Engineer: The target is a Legionellaceae acetyltransferase, from the group that includes ribosomal protein N-acetylases, and this may be one domain of it: MITLREPSAQDEAIFVSTMKNSRDFHFPFITAPCSSEEFQTYLTKSQLESEQYYIAWDSNQQIIGVFNISGIMHGVFKSAYLGYYASVDHAKKGLMSQALKLVLKEIFTSLDLHRIEANIQPGNSASIHLITRNGF

The starting nanobody binder, numbered sequentially along its chain, is: EVQLAESGGGLVEPGGSLRLSCAASGRISDYAYMGWGRQAPGKQRELVATIESSGAGLYVDSVKGRFTISRDNAKNTVYLQMNSLKPEDTAVYYCNATSPSTLGIRKRSWGQGTQVTVSS

This is the structural model for those sequences.
């Protein structure tokens, strides 16, 4: 069972610990918040109108991955950027793939966006893809 | 939909203090976040502070250390204590309530606003 929810202040300890443990897995393409100060900055950004962040949790209340929808533009563009990264313990497991599908559905339905530039991290490399609602 | 009513705005000199209040028509404990935004003339509304149901407060850098958000769930009221006010704090201040969301669009309800003017 996957739970997606917004980051909160109560997540700090487990988030920072998980991201410190995943630092080598994320290098060099992803620099996740790895300190209390960096997490507080991340949490404050999550409250901006242009931002919609999710953390995916497994049934053991451990972090599967992080999904940051940013630069949301409504109106005629209906676009955003999607950055995402897994914890090292969930990098090759199907839970991260399942979580991504849930987030993409949210992007194209409830957020009513038409176009996403995604930063996809297949293993130890990153790539940017354009994803449209028709290709979902 | 919760109705939100702000009060406590006014004219104050630089360095002064104001305390804003936001009365809600329903239980604020039912919302993931309560908060304050502000809109200066000719600018977009910006976040000022939010407070989680747990009581944890978040602040934008421009007000950190000067403003304090708090909540009283029994009175269904949210407060913004504003100290060391500066002319650039002049704006209409809006209270907001953000619906719980595990997966979905964050939905914010806004009040009508209260004017804060900081000038000598």
């Amino acid at each position: 069972m996957i739970t997606l929810r917004e980051p909160s202040a109560q997540d700090e300890a487990i988030f920072v610990s998980t991201m410190k443990n995943s630092r080598d897995f994320h290098f060099p393409f992803i620099t996740a918040p790895c300190s209390s100060e960096e997490f507080q900055t991340y949490l404050t950004k999550s409250q901006l109108e242009s931002e919609q962040y999710y953390i995916a949790w497994d049934s053991n209340q451990q972090i599967i991955g992080v999904f940051n929808i940013s630069g949301i533009m409504h109106g005629v563009f209906k676009s955003a950027y999607l950055g995402y990264y897994a914890s090292v313990d969930h990098a090759k497991k199907g839970l991260m793939s399942q979580a991504l599908k849930l987030v993409l559905k949210e992007i194209f339905t409830s957020l009513d966006l038409h176009r996403i530039e995604a930063n996809i991290q297949p293993g130890n490399s990153a790539s940017i893809h354009l994803i449209t609602r028709n290709g979902f | 939909e919760v109705q939100l009513a702000e009060s406590g705005g006014g004219l104050v000199e630089p360095g002064g203090s104001l305390r804003l209040s936001c009365a809600a028509s329903g239980r604020i404990s039912d919302y993931a976040y309560m908060g304050w935004g502000r809109q200066a003339p000719g600018k977009q509304r910006e976040l000022v502070a939010t407070i989680e149901s747990s009581g944890a407060g978040l602040y934008v850098d421009s007000v950190k250390g000067r403003f304090t958000i708090s909540r009283d769930n029994a009175k269904n009221t949210v407060y913004l204590q504003m100290n060391s006010l500066k002319p650039e704090d002049t704006a209409v201040y809006y209270c907001n309530a953000t619906s719980p969301s595990t997966l979905g669009i964050r939905k914010r309800s806004w009040g009508q606003g209260t004017q804060v003017t900081v000038s000598s």

Analyst: All structures and outcomes here are computed, not measured.

Engineer: The first variant pairs R106K and R108N in CDR3. What do those arginines touch, and what happens?

Analyst: Binder Arg106 makes a salt bridge with target Glu6 and hydrogen bonds to the Ser46 and Glu51 backbones. Binder Arg108 hydrogen-bonds to target Gln47 and pairs with Glu49. The result is a large predicted loss, with no reliable docking. Shorter side chains probably cannot sustain this network, though the two effects can't be separated.

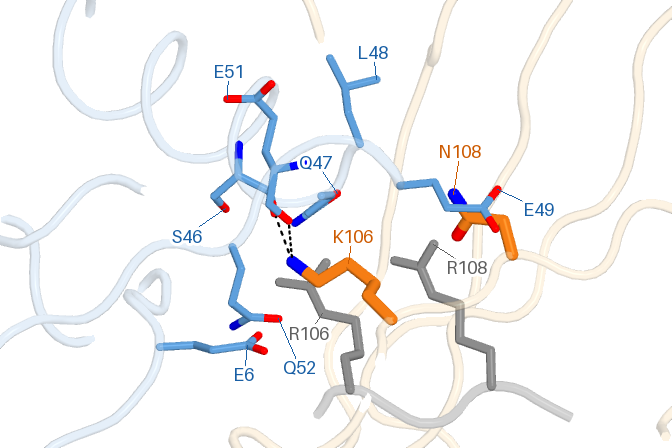
R106K and R108N near target Glu6, Gln47 and Glu49, with old side chains gray, new ones orange and target residues blue. Each close-up shows one of several predicted models, with close polar atoms joined by dashes; the discussion ignores those that don't recur across predictions.

Engineer: What about Y59V in CDR2, where tyrosine grazes target Thr44?

Analyst: Predicted binding is about unchanged. Valine grazes it too, so the ring seems dispensable, although binder Ile105 loses contact with target Ser110.

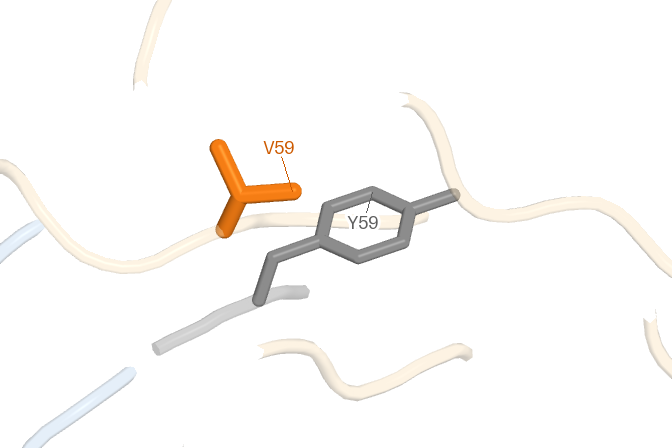
Y59V, with no target residue close enough to draw.

Engineer: And S101L, at a CDR3 serine that just brushes target Glu6?

Analyst: The prediction holds level. Leucine packs against Glu6, but a nonpolar contact probably offers that charged residue little.

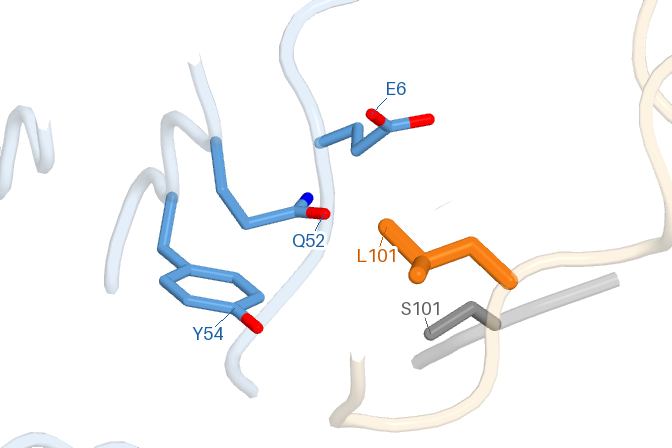
S101L beside target Glu6, Gln52 and Tyr54.

Engineer: Binder Glu52 in CDR2 rests on target Ser8 and Ala9, hydrogen-bonding to the Ala9 backbone. What does E52F do?

Analyst: It brings a large predicted loss and no dependable pose. Phenylalanine's side chain cannot hydrogen-bond that way, and may be too bulky here.

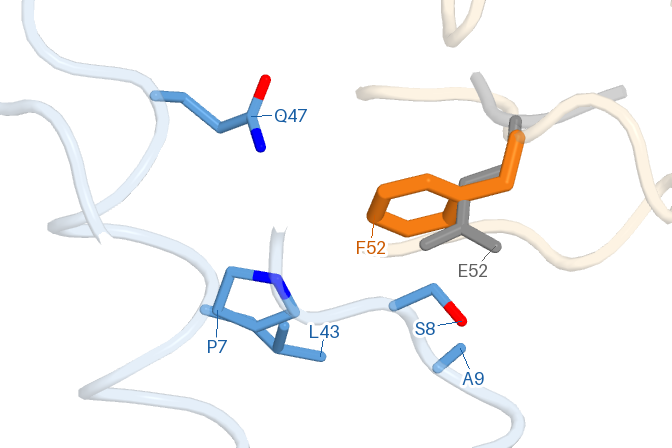
E52F near target Pro7, Ser8 and Ala9.

Engineer: How does Y59G fare, at the tyrosine skimming target Thr44?

Analyst: That is a predicted loss, and the placement becomes uncertain. So light a contact hardly explains it. Since valine is tolerated, glycine may loosen the nanobody's own backbone.

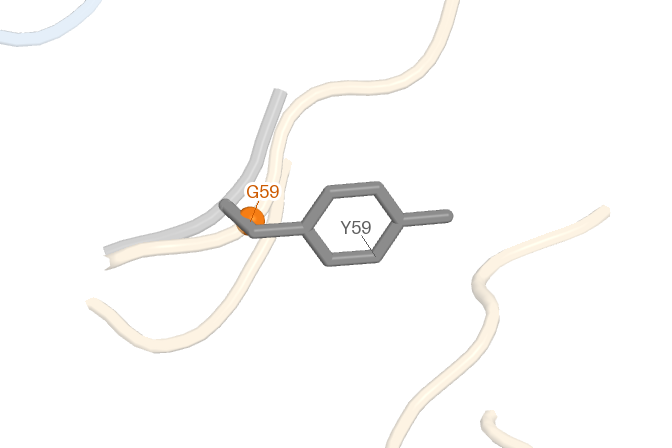
Y59G, with no target residue near enough to show.

Engineer: Take R106Q, at the arginine linking target Glu6 with the Ser46 and Glu51 backbones.

Analyst: The predicted loss is large, with no convincing complex. This substitution isolates binder Arg106, suggesting that neutral, shorter glutamine cannot replace its charge and multiple hydrogen-bond donors.

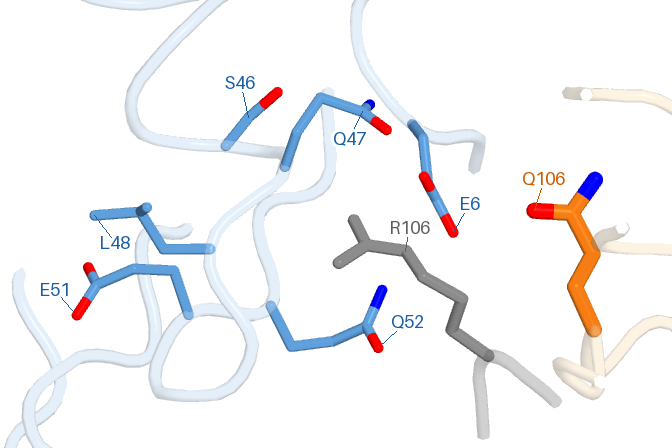
R106Q laid onto the parent's pose, near target Glu6, Ser46 and Glu51.

Engineer: What of T102N, where the CDR3 threonine lightly touches target Leu4?

Analyst: There is no real predicted change. Asparagine makes no lasting contact, while binder Ser101 gains a hydrogen bond to target Glu6. The threonine's contact seems to matter little.

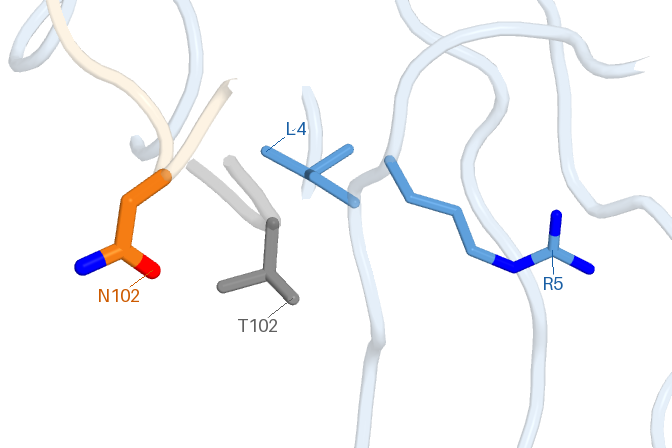
T102N beside target Leu4 and Arg5.

Engineer: In CDR1, Tyr33 hydrogen-bonds to target Glu6 and the Pro7 backbone, and lies against Gln47. What comes of Y33R?

Analyst: A predicted gain, making this the parent sequence. Arginine forms a salt bridge with Glu6, keeps the Pro7 bond and Gln47 packing, and adds a hydrogen bond to Gln47. The charge pairing likely outweighs binder Thr50 easing away from target Gln47.

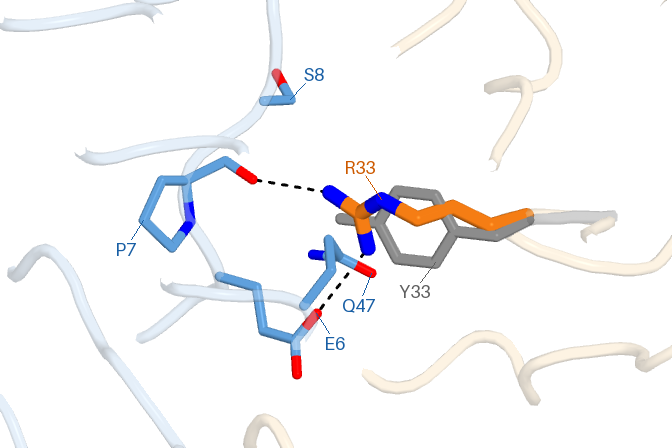
Y33R among target Glu6, Pro7, Ser8 and Gln47.

Engineer: Suppose Y59N and R108L come together. The tyrosine grazes target Thr44, and the arginine bonds with target Gln47 and Glu49.

Analyst: A large predicted loss follows, without a trustworthy pose. Leucine cannot make arginine's polar contacts, a plausible cause, but the change at binder position 59 may contribute.

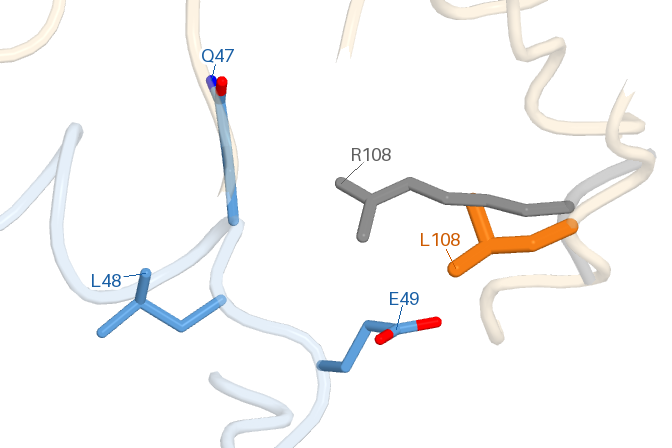
R108L near target Gln47, Leu48 and Glu49.

Engineer: And I105V, where the CDR3 isoleucine sits against target Ser110?

Analyst: It is neutral in the predictions. Valine contacts target Ser110 and Leu111, so a smaller branched hydrophobic residue apparently suffices.

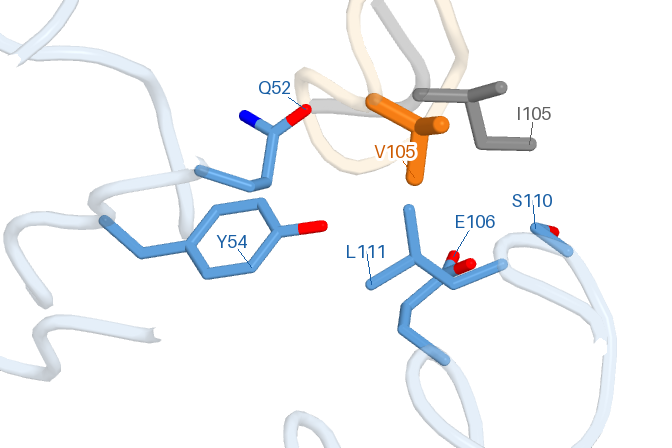
I105V near target Ser110 and Leu111.

Engineer: Thr50 in CDR2 now only brushes target Gln47. What does T50Q change?

Analyst: Little, in predicted binding. Glutamine also just brushes Gln47, its extra length finding no new partner.

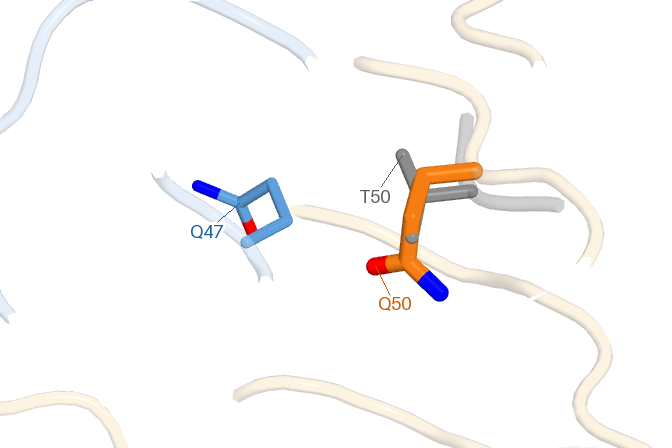
T50Q beside target Gln47.

Engineer: Consider R33K, at the arginine engaging target Glu6, Gln47 and the Pro7 backbone.

Analyst: That gives a large predicted loss. Lysine keeps the salt bridge and Gln47 contacts but lacks the Pro7 backbone bond, which both tyrosine and arginine make. That bond may matter, and charge alone seems insufficient.

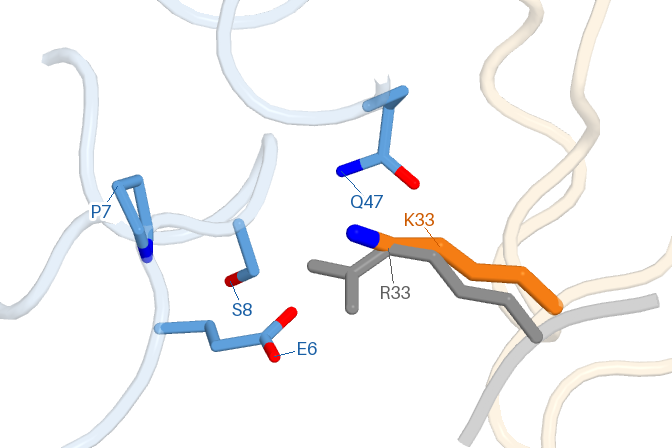
R33K among target Glu6, Pro7, Ser8 and Gln47.

Engineer: What happens with T98R, at a CDR3 threonine with no consistent target contact?

Analyst: The variant shows a predicted loss. Arg98 forms a salt bridge with target Glu6, and binder Thr50 regains its Gln47 packing. However, binder Arg106 loses its bonds to the target's Ser46 and Leu48 backbones, and binder Arg108 loses a bond to Gln47. Another arginine at Glu6 probably crowds the network.

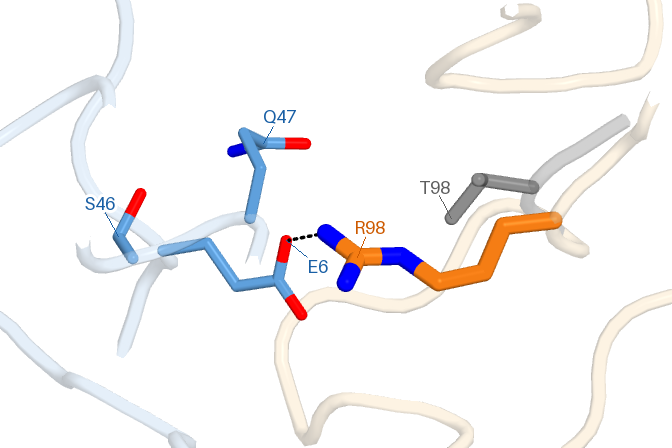
T98R near target Glu6, Ser46 and Gln47.

Engineer: How about S29E in CDR1 with S53T in CDR2? Neither serine steadily touches the target.

Analyst: The predicted outcome is much the same as the parent's. Neither replacement makes a stable contact either, which probably explains it.

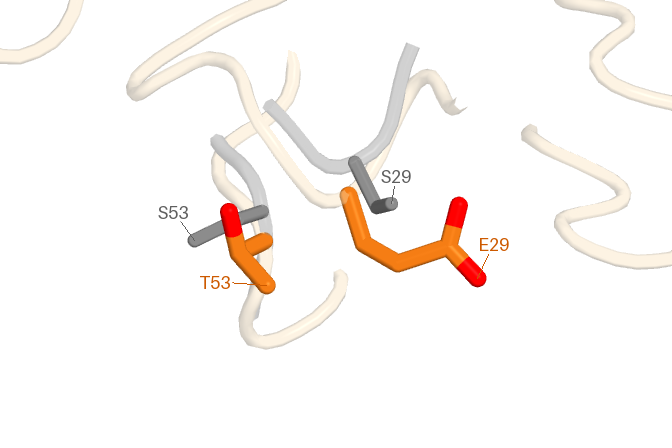
S29E and S53T, with no target residue within drawing range.

Engineer: Now I105N with R106Y. The isoleucine meets target Ser110. The arginine bonds to target Glu6 and the Ser46, Leu48 and Glu51 backbones, and through its own backbone to Gln52.

Analyst: Together they cause a large predicted loss, and no credible pose emerges. Losing Arg106 could be enough, given R106Q, but asparagine's share is unknown.

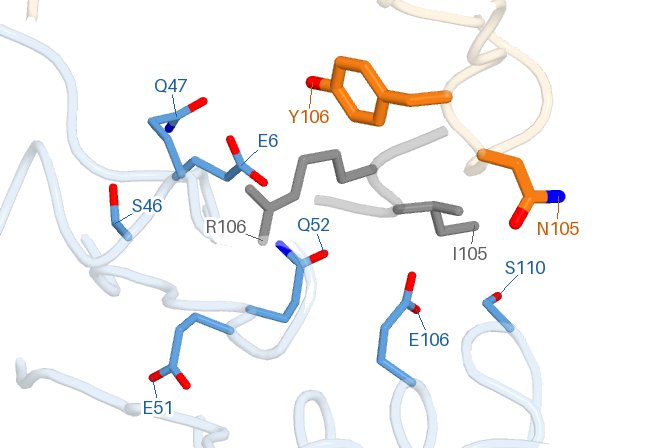
I105N and R106Y laid onto the parent's pose, near target Glu6, Glu51 and Ser110.

Engineer: And T98S with L103W, both in CDR3? The threonine has no lasting contact, and the leucine now skims target Leu4, Tyr54 and Glu106.

Analyst: The pair yields a predicted gain and becomes the parent sequence. Trp103 packs against all three, plus target Leu102 and Val103, and binder Thr50 settles against target Gln47. Ser98 makes no steady contact. The broad ring covering a largely hydrophobic patch is the likely reason, but neither substitution is assessed alone.

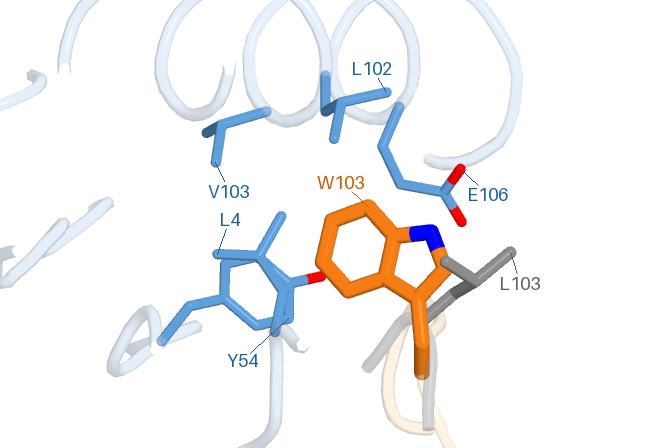
L103W against target Leu4, Tyr54, Leu102, Val103 and Glu106.

Engineer: Binder Ile105 now lies against target Gln52, Glu106, Ser110 and Leu111. What does I105H do?

Analyst: It comes out as a predicted loss. Histidine keeps only Ser110 and Leu111, and binder Trp103 loses its packing on target Tyr54 and Val103. The flat, more polar ring may fit poorly and shift its neighbor.

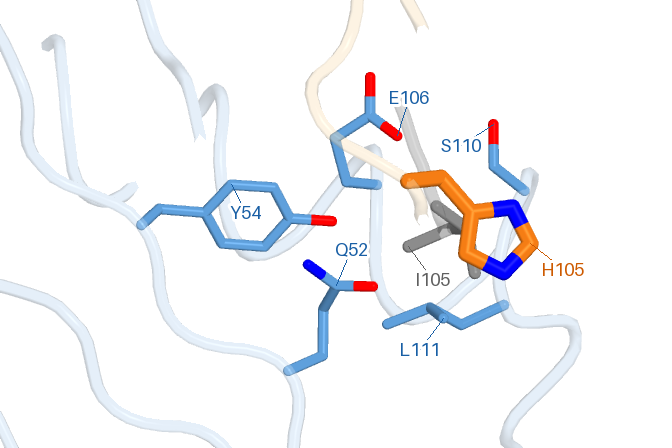
I105H near target Gln52, Tyr54, Glu106, Ser110 and Leu111.

Engineer: Which design is best overall?

Analyst: The one carrying Y33R, T98S and L103W, a large predicted gain over the start, with a moderately confident interface: EVQLAESGGGLVEPGGSLRLSCAASGRISDYARMGWGRQAPGKQRELVATIESSGAGLYVDSVKGRFTISRDNAKNTVYLQMNSLKPEDTAVYYCNASSPSTWGIRKRSWGQGTQVTVSS

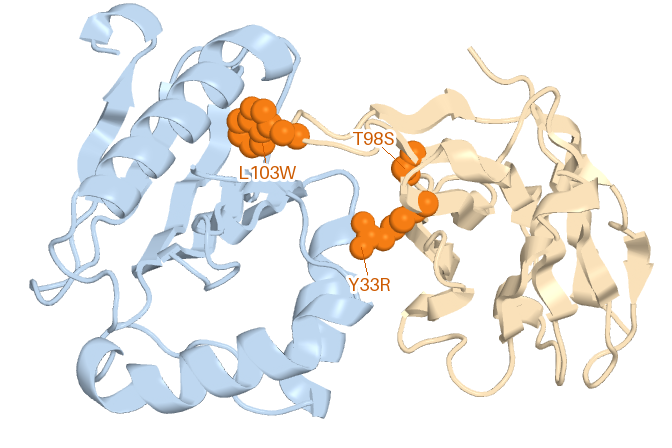
The final complex, with the target pale blue, the binder pale orange and side chains that differ from the start as orange spheres.

Engineer: What does this target want from a binder?

Analyst: The predictions favor arginines facing its acidic residues and exposed loop backbone. Binder Arg33 and Arg106 share target Glu6 while also bonding to backbone. Binder Arg108 meets target Gln47 and Glu49, though it is never changed alone. Binder Glu52 supplies a hydrogen bond to the target's Ala9 backbone.

Alongside these, the predictions favor a large aromatic at binder position 103, seen together with Ser98, over the target patch around Leu4 and Tyr54. Isoleucine or valine suits binder position 105, against target Ser110 and Leu111.

They disfavor replacing those arginines, even with lysine at 33, or adding another at 98. Phenylalanine at 52, glycine at 59 and histidine at 105 are also predicted to weaken the binder.